Side-chain recognition between a minibinder and a Holdemania NUDIX protein

The target was a NUDIX domain-containing protein from Holdemania, or possibly one domain of it: MEMWDCYTWDRQKLDHQHPRGVPLAQGEYHLVVEIWTVNRRGEILLTQRHPDKPYGCLWEMSGGSVLAGETSREGASRELREEVGLMCPPEDLVYIGTVVRGWSIVDLYRFDHDFDVAALTLQPEEVVAARSVTREEFLTLASQKQIVPHVSLEFQLYEKKILSRNSQ

The starting design was a 65-residue minibinder: MLTFEEQFDKYFEAYKEFEGNENATEDDFRAFLYLGSQADFIEFMEFTADKLDFDFYDFDERLFY

Structure prediction before any mutation:
């Protein structure tokens, strides 16, 4: 059973863990991570959700719940490895922001990496395809409602940080 | 059983009533789902508990996990 560490709204870790699928206690949160992988040309790695999931077949960034005993960055590194087969040292992640919503503290990261879509190893239960998109292609997909809605909103709010890769 | 899309539609109709805003759009509801505080979610969950046959916590979990 997947276990999560529990936190207060202001990110103070509590001394108990929580099983996935059971409502968190009022006033308690778990960590979630989202990772925008961007190559040197400013192209974004998108993954297509499995059709059986909510928003099935729509496109998003990598992400998931942080497990008990992991730091946020360790969880983000693990999700990249599991979903798309990318090896990301936790220290290579660039923090871009945090959203506290519902029962989740959501940490947003950028991973500056020159990925090869053809070489990715996709997790078949979660991800059915991957693609590399420019900013303009992303916006076109969003206008066609092909991007998971919260991912579109997050891009709108954070695109300057997402596309601010420093190495050129 | 209802699909995620059918559940979304029912929660969206409930959301318009919950906010007292008949003109709220689906994009307004999606912003609520992404940015809403835990307190707002608990109130919404309580508001919908006797109106719908499915659980908002499970709906939110499936959406983001």
């Amino acid at each position: 059973m997947e276990m999560w560490d529990c936190y207060t709204w202001d990110r103070q870790k509590l001394d108990h863990q929580h099983p996935r699928g059971v409502p968190l206690a009022q006033g308690e949160y778990h960590l979630v991570v989202e990772i925008w992988t961007v190559n040197r040309r400013g192209e974004i790695l998108l993954t297509q959700r499995h059709p059986d999931k909510p928003y099935g077949c729509l496109w998003e960034m990598s992400g998931g719940s942080v497990l008990a005993g992991e730091t946020s960055r360790e969880g983000a590194s693990r999700e990249l490895r599991e979903e798309v087969g990318l090896m990301c040292p936790p220290e290579d992640l660039v923090y871009i922001g945090t959203v506290v919503r519902g029962w989740s503290i959501v940490d947003l990261y950028r991973f500056d990496h020159d990925f090869d879509v053809a070489a990715l190893t996709l997790q078949p239960e979660e991800v059915v395809a991957a693609r590399s998109v420019t900013r303009e292609e992303f916006l076109t997909l969003a206008s066609q409602k092909q991007i998971v809605p919260h991912v579109s909103l997050e891009f709108q709010l954070y695109e300057k940080k997402i596309l601010s890769r420093n190495s050129q | 059983m209802l699909t995620f899309e059918e559940q979304f539609d029912k929660y969206f109709e409930a959301y318009k009533e919950f906010e007292g805003n008949e003109n709220a759009t689906e994009d307004d509801f999606r912003a609520f789902l992404y940015l809403g505080s835990q307190a707002d979610f608990i109130e919404f969950m309580e508001f919908t508990a006797d109106k719908l046959d499915f659980d908002f916590y499970d709906f939110d979990e499936r959406l983001f996990y």

All structures and binding changes described here were computed, and none was observed experimentally.

The first trial, E61Y, was predicted to be very harmful to binding. In the binder's fourth helix, Glu61 had formed a salt bridge with target Arg20 and a hydrogen bond to the backbone of Gly21. Tyrosine is bulkier and lacks the negative charge, which probably explains why the variant could not be placed reliably on the target. The starting sequence remained the working design.

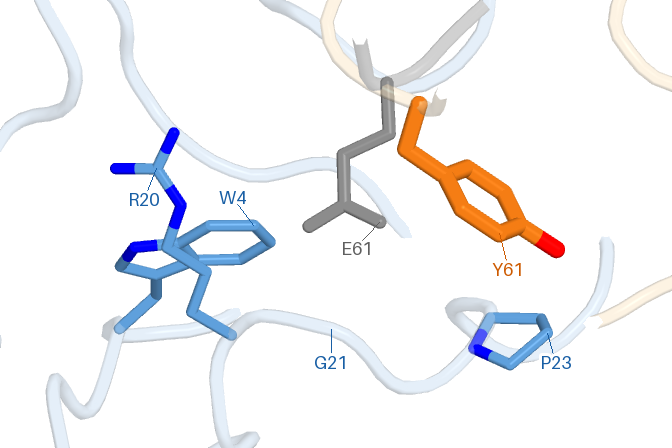
E61Y with target Trp4, Arg20, Gly21 and Pro23; close-ups show the old side chain in gray, the new one in orange and target residues in blue. Here and below, any dashes link polar atoms that lie close in one sampled model; some don't hold up in repeat predictions, and the text doesn't count them.

The L33F/M45F variant was expected to bind far more weakly than the working design. Leu33, in the second helix, had hydrogen-bonded through its backbone to target Arg101, while Met45, in the third, lay against target Trp103. No credible binding arrangement emerged. Either new ring might have caused crowding, and both mutations were discarded.

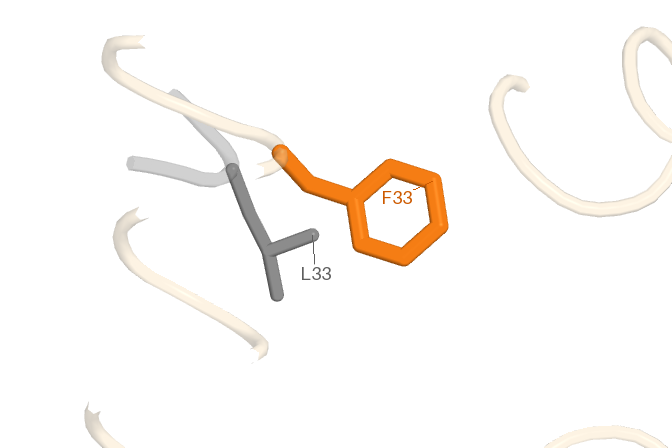
L33F, with no target residue near enough to be drawn.

For F41L, the prediction was a steep drop in binding. Phe41, in the third helix, had rested against target Arg101, Gly102 and Trp103, and with leucine the complex could no longer be modelled with confidence. Since leucine is also hydrophobic, the site seemed to need the broad, flat face of an aromatic ring. Phe41 was retained.

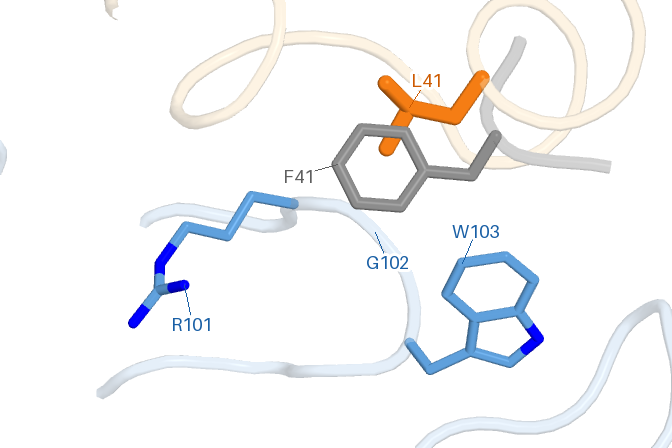
F41L with target Arg101, Gly102 and Trp103.

Taken together, M45Q/F64Y appeared to favor binding in the model. Gln45 only grazed target Trp103, where methionine had packed. In the binder's C-terminal loop, Tyr64 kept phenylalanine's contact with target Arg101 but lost that with His150. These reduced contacts did not explain the gain, and neither mutation could be credited alone. Both entered the working design.

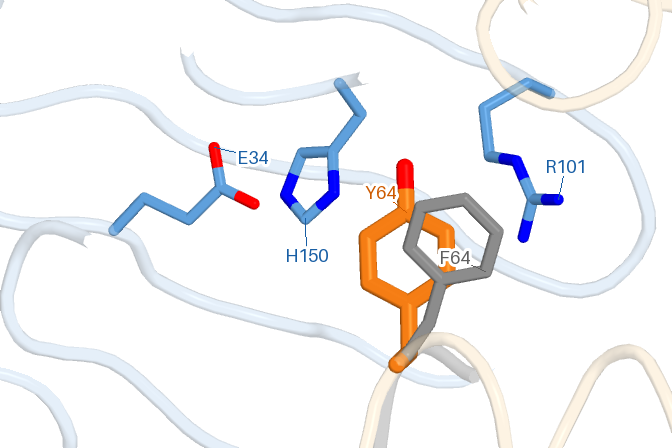
F64Y with target Glu34, Arg101 and His150.

In the next trial, S37V/Q45Y was computed to be strongly detrimental. Val37, in the loop before the third helix, brushed target Gly102 just as serine had. Tyr45 made no lasting target contact, and binder Tyr57 and Tyr65 lost interactions with target Leu24 and Arg20, respectively. An aromatic residue at position 45 had again accompanied a large setback, though never as the sole change. The pair was dropped.

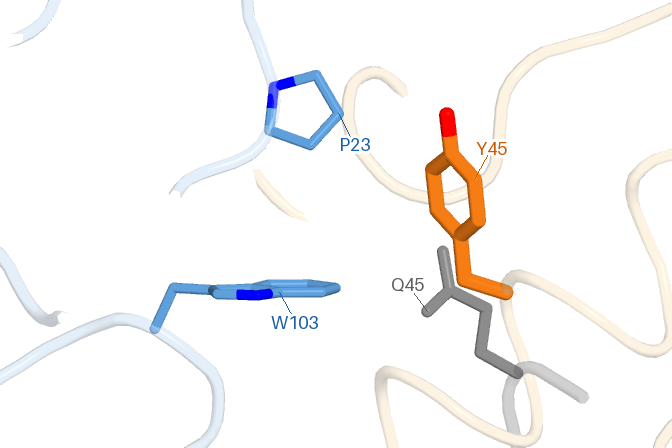
Q45Y with target Pro23 and Trp103.

The R30N variant was predicted to bind more strongly than the working design. Arginine and asparagine at this second-helix position both lay against target Pro149, and elsewhere the backbone of binder Tyr65 lost a hydrogen bond to target Lys53. The contacts thus offered no clear explanation, although a short, neutral side chain may sit more easily beside proline than a long, charged one. R30N was carried forward.

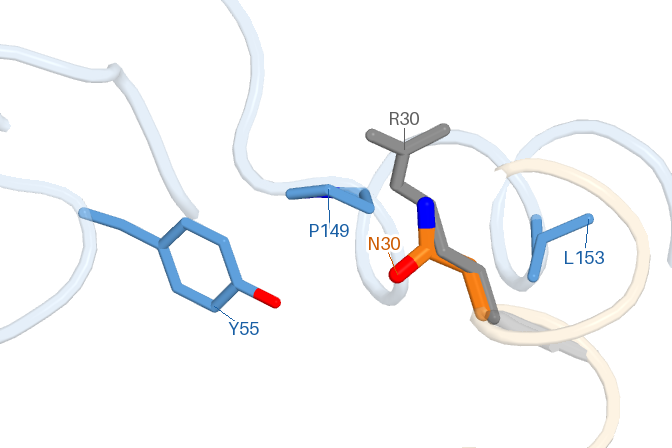
R30N with target Tyr55, Pro149 and Leu153.

With D60E, computed binding was essentially flat. Asp60, in the fourth helix, had formed a salt bridge with target Arg101 and packed against Trp103. The longer glutamate lost the bridge and scarcely reached Trp103. Binder Leu33 and Phe41 also lost contact with Arg101, but Tyr34 gained it, and Glu61 paired with target Arg20, perhaps in compensation. Asp60 stayed.

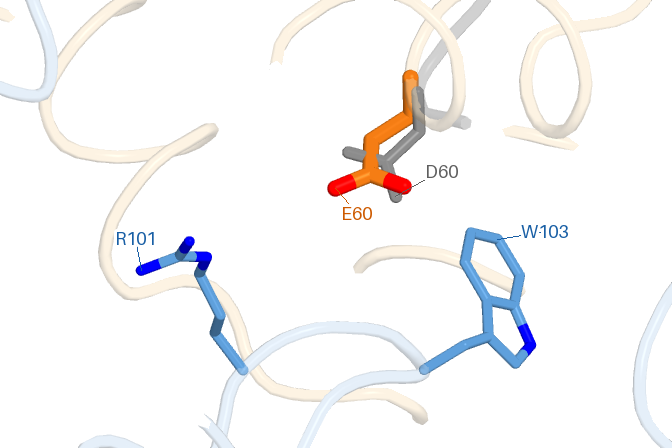
D60E with target Arg101 and Trp103.

As a pair, F4I/F41Y appeared to disfavor binding in the prediction. Phe4, in the first helix, had covered target Pro54 and Tyr55, whereas isoleucine reached only Pro54. Tyr41 preserved the packing of phenylalanine and added a hydrogen bond to target Arg101. Binder Phe56 and Arg62 lost their contacts with target Trp103 and Pro54, respectively. The smaller residue at position 4 was a plausible but unproven cause, and neither mutation was kept.

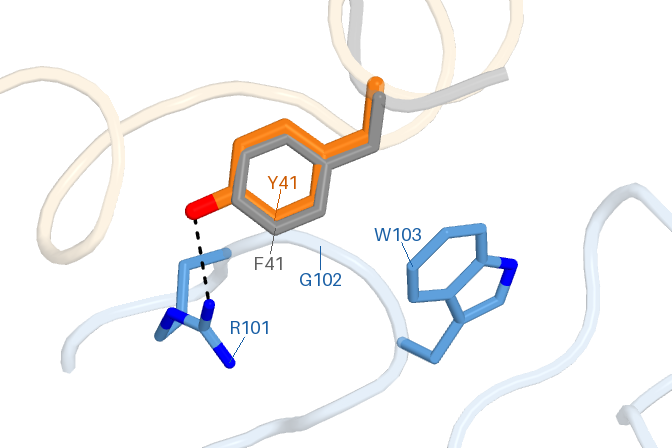
F41Y with target Arg101, Gly102 and Trp103.

Q38N/Y57R was predicted to do severe harm to binding. From the third helix, Gln38 had hydrogen-bonded to the target backbone at Gly27, Glu28 and Gly102 while packing against Tyr29, Gly102 and Trp103. Asparagine, a methylene shorter, kept only the Gly102 bond and the Tyr29 contact. In the fourth helix, Tyr57 had bonded to the backbone of target Val22 and Leu24 and lain against Val22, Pro23 and Trp103; arginine retained just Trp103. Either loss could have been costly, and the pair was set aside.

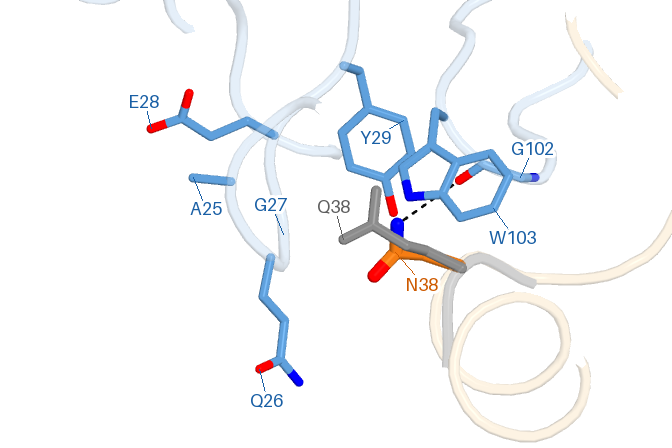
Q38N with target Gly27, Glu28, Tyr29, Gly102 and Trp103.

The N30F/F41I variant was expected to show much weaker binding. Phe30 met target Pro149 as asparagine had, but Ile41 touched only Trp103, giving up Arg101 and Gly102. The backbone hydrogen bonds from binder Leu33 and Gly36 to those residues also disappeared, despite new packing elsewhere. This echoed F41L, although a contribution from Phe30 could not be excluded. The working design was unchanged.

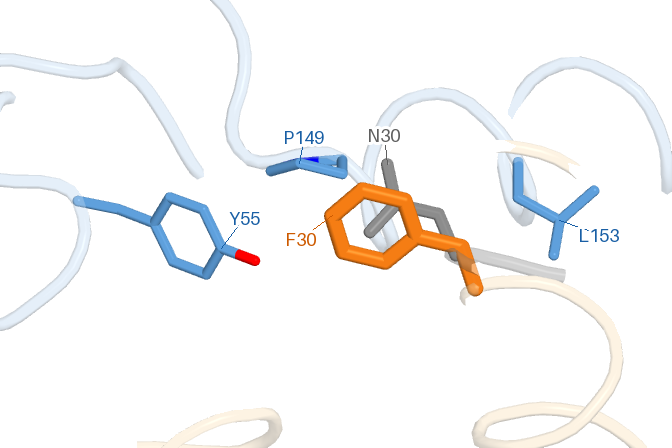
N30F with target Tyr55, Pro149 and Leu153.

For F41Y/L63M, the model indicated about the same binding as before. Tyr41 again maintained the ring's packing and hydrogen-bonded to target Arg101, while binder Tyr64 lost its contact with that arginine. Met63, in the fourth helix, lay against target Tyr55 as leucine had. Tyrosine therefore seemed tolerable at position 41, which cast more suspicion on F4I in the earlier pair. Neither mutation was adopted.

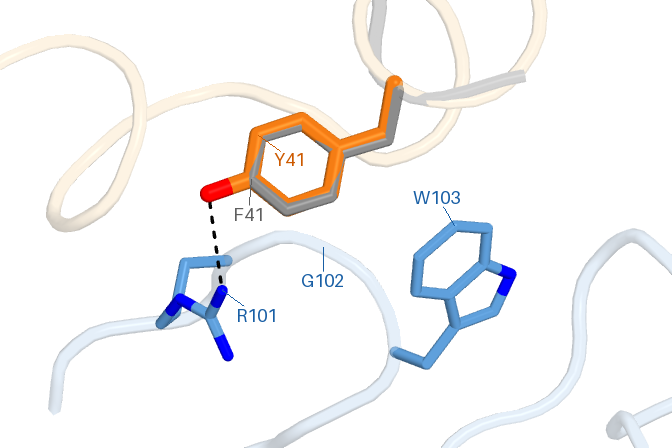
F41Y with target Arg101, Gly102 and Trp103.

In combination, F4M/F41I appeared in the computation to disfavor binding heavily. Met4, like isoleucine there, kept target Pro54 but lost Tyr55. Ile41 once more contacted only target Trp103, from which binder Phe56 and Asp60 came away. Both mutations removed a ring and narrowed its footprint, so their effects could not be separated. Both phenylalanines were retained.

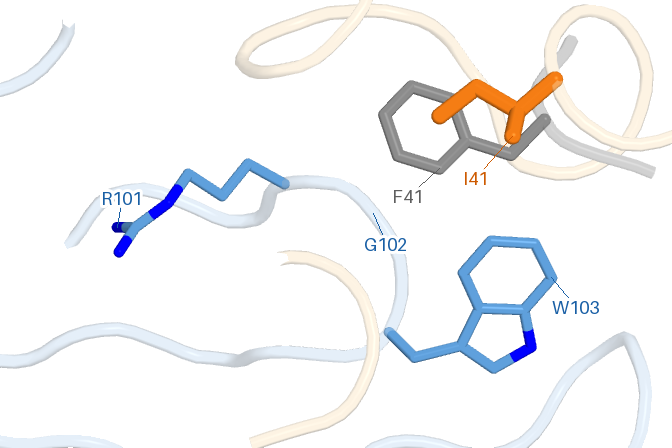
F41I with target Arg101, Gly102 and Trp103.

The trial of Y11F/R62N was predicted to benefit binding. Position 11, in the first helix, had no persistent target contact with either residue. In the fourth helix, Arg62 had packed against target Pro54, whereas asparagine only skimmed Pro54 and Arg20. New hydrogen bonds ran from the backbones of binder Leu63 and Tyr64 to target Arg49, and from that of Tyr34 to Arg101, although Tyr57 lost its bond to Val22 and Tyr64 its packing on Arg101. Removing a positive charge may have let the binder's tail settle near the target's arginines, but Y11F could also have contributed. Both joined the working design.

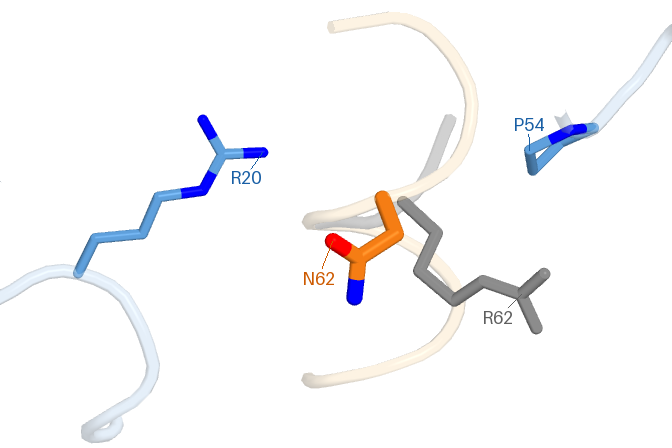
R62N with target Arg20 and Pro54.

The D60F variant was expected to bind on a par with the working design. Phenylalanine exchanged the salt bridge with target Arg101 for packing against it, and still met Trp103. Binder Tyr34 and Tyr64 gained contact with Arg101 as Leu33 and Phe41 lost it. Together with D60E, this suggested that the bridge was dispensable when other contacts could rearrange. Aspartate was left in place.

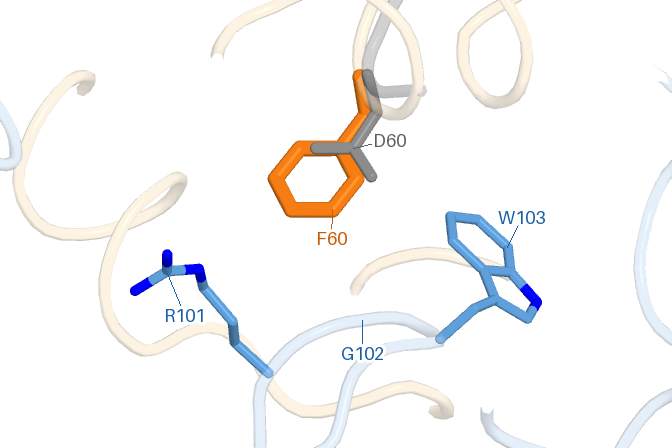
D60F with target Arg101, Gly102 and Trp103.

With I42M, predicted binding held roughly level. Both side chains packed against target Gln26 from the third helix, and no other contact changed. This modest contact apparently accepted a branched or a linear hydrophobic residue equally well, and Ile42 was kept.

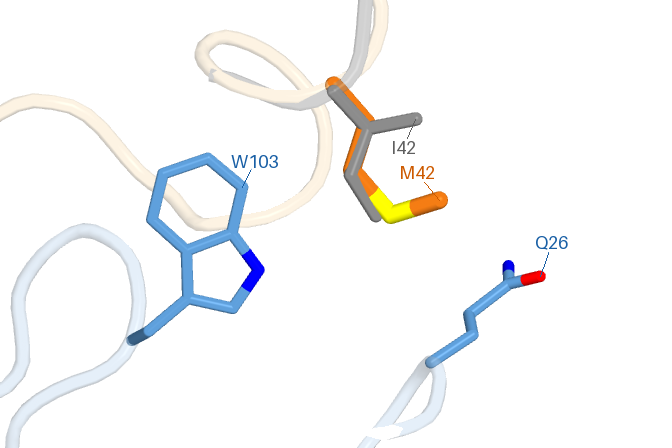
I42M with target Gln26 and Trp103.

Taken together, Y34D/Y57F appeared to disfavor binding sharply in the model, which found no dependable fit to the target. Tyr34, in the second helix, had lain against target His150, Leu153 and Glu154 and hydrogen-bonded to Glu154. Aspartate would remove the ring and bring a negative charge toward that glutamate. Phe57 would keep its ring but lack the hydroxyl that presumably bonded to the backbone of target Leu24. Either change could have been responsible, and neither was kept.

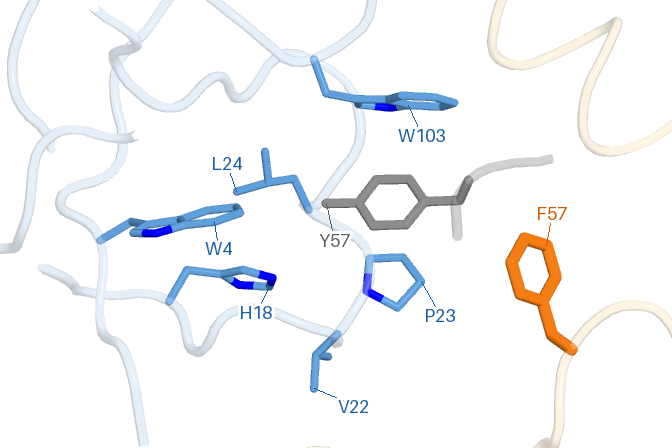
Y57F, laid onto the earlier design's pose, with target Val22, Pro23, Leu24 and Trp103.

The best design overall carried Y11F/R30N/M45Q/R62N/F64Y, had a confidently modelled interface, and was predicted to bind far better than the starting design: MLTFEEQFDKFFEAYKEFEGNENATEDDFNAFLYLGSQADFIEFQEFTADKLDFDFYDFDENLYY

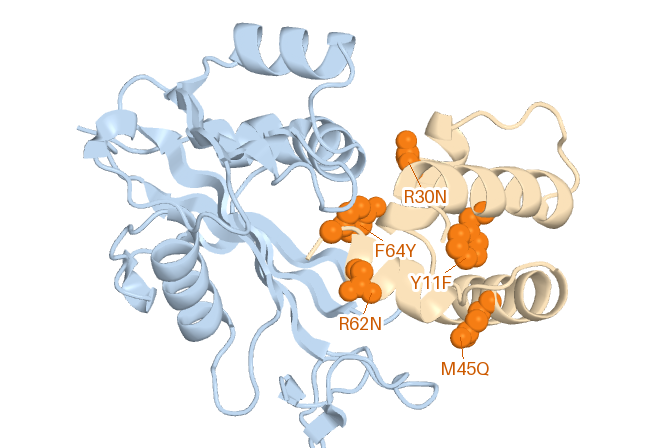
The whole final complex, with the target in pale blue, the binder in pale orange and side chains that differ from the start as orange spheres.

For this target, the predictions favored a binder built around the loop of Arg101, Gly102 and Trp103. The clearest preferences were an aromatic ring at binder position 41, facing that loop, and glutamate at 61, paired with target Arg20. Evidence from paired mutations also supported keeping Gln38 for its reach to the target backbone, Tyr57 along Val22 to Leu24, Tyr34 against His150, Leu153 and Glu154, and Phe4 across Pro54 and Tyr55.

The predicted gains came with neutral, polar residues: asparagine at binder position 30 and, each alongside another mutation, glutamine at 45 and asparagine at 62. Positions 42, 60 and probably 63 tolerated the alternatives tried. The predictions argued against leucine or isoleucine at 41 and tyrosine at 61 and, less certainly, against a ring at 45, a shorter amide at 38 or the loss of the aromatic residues at 4, 34 and 57.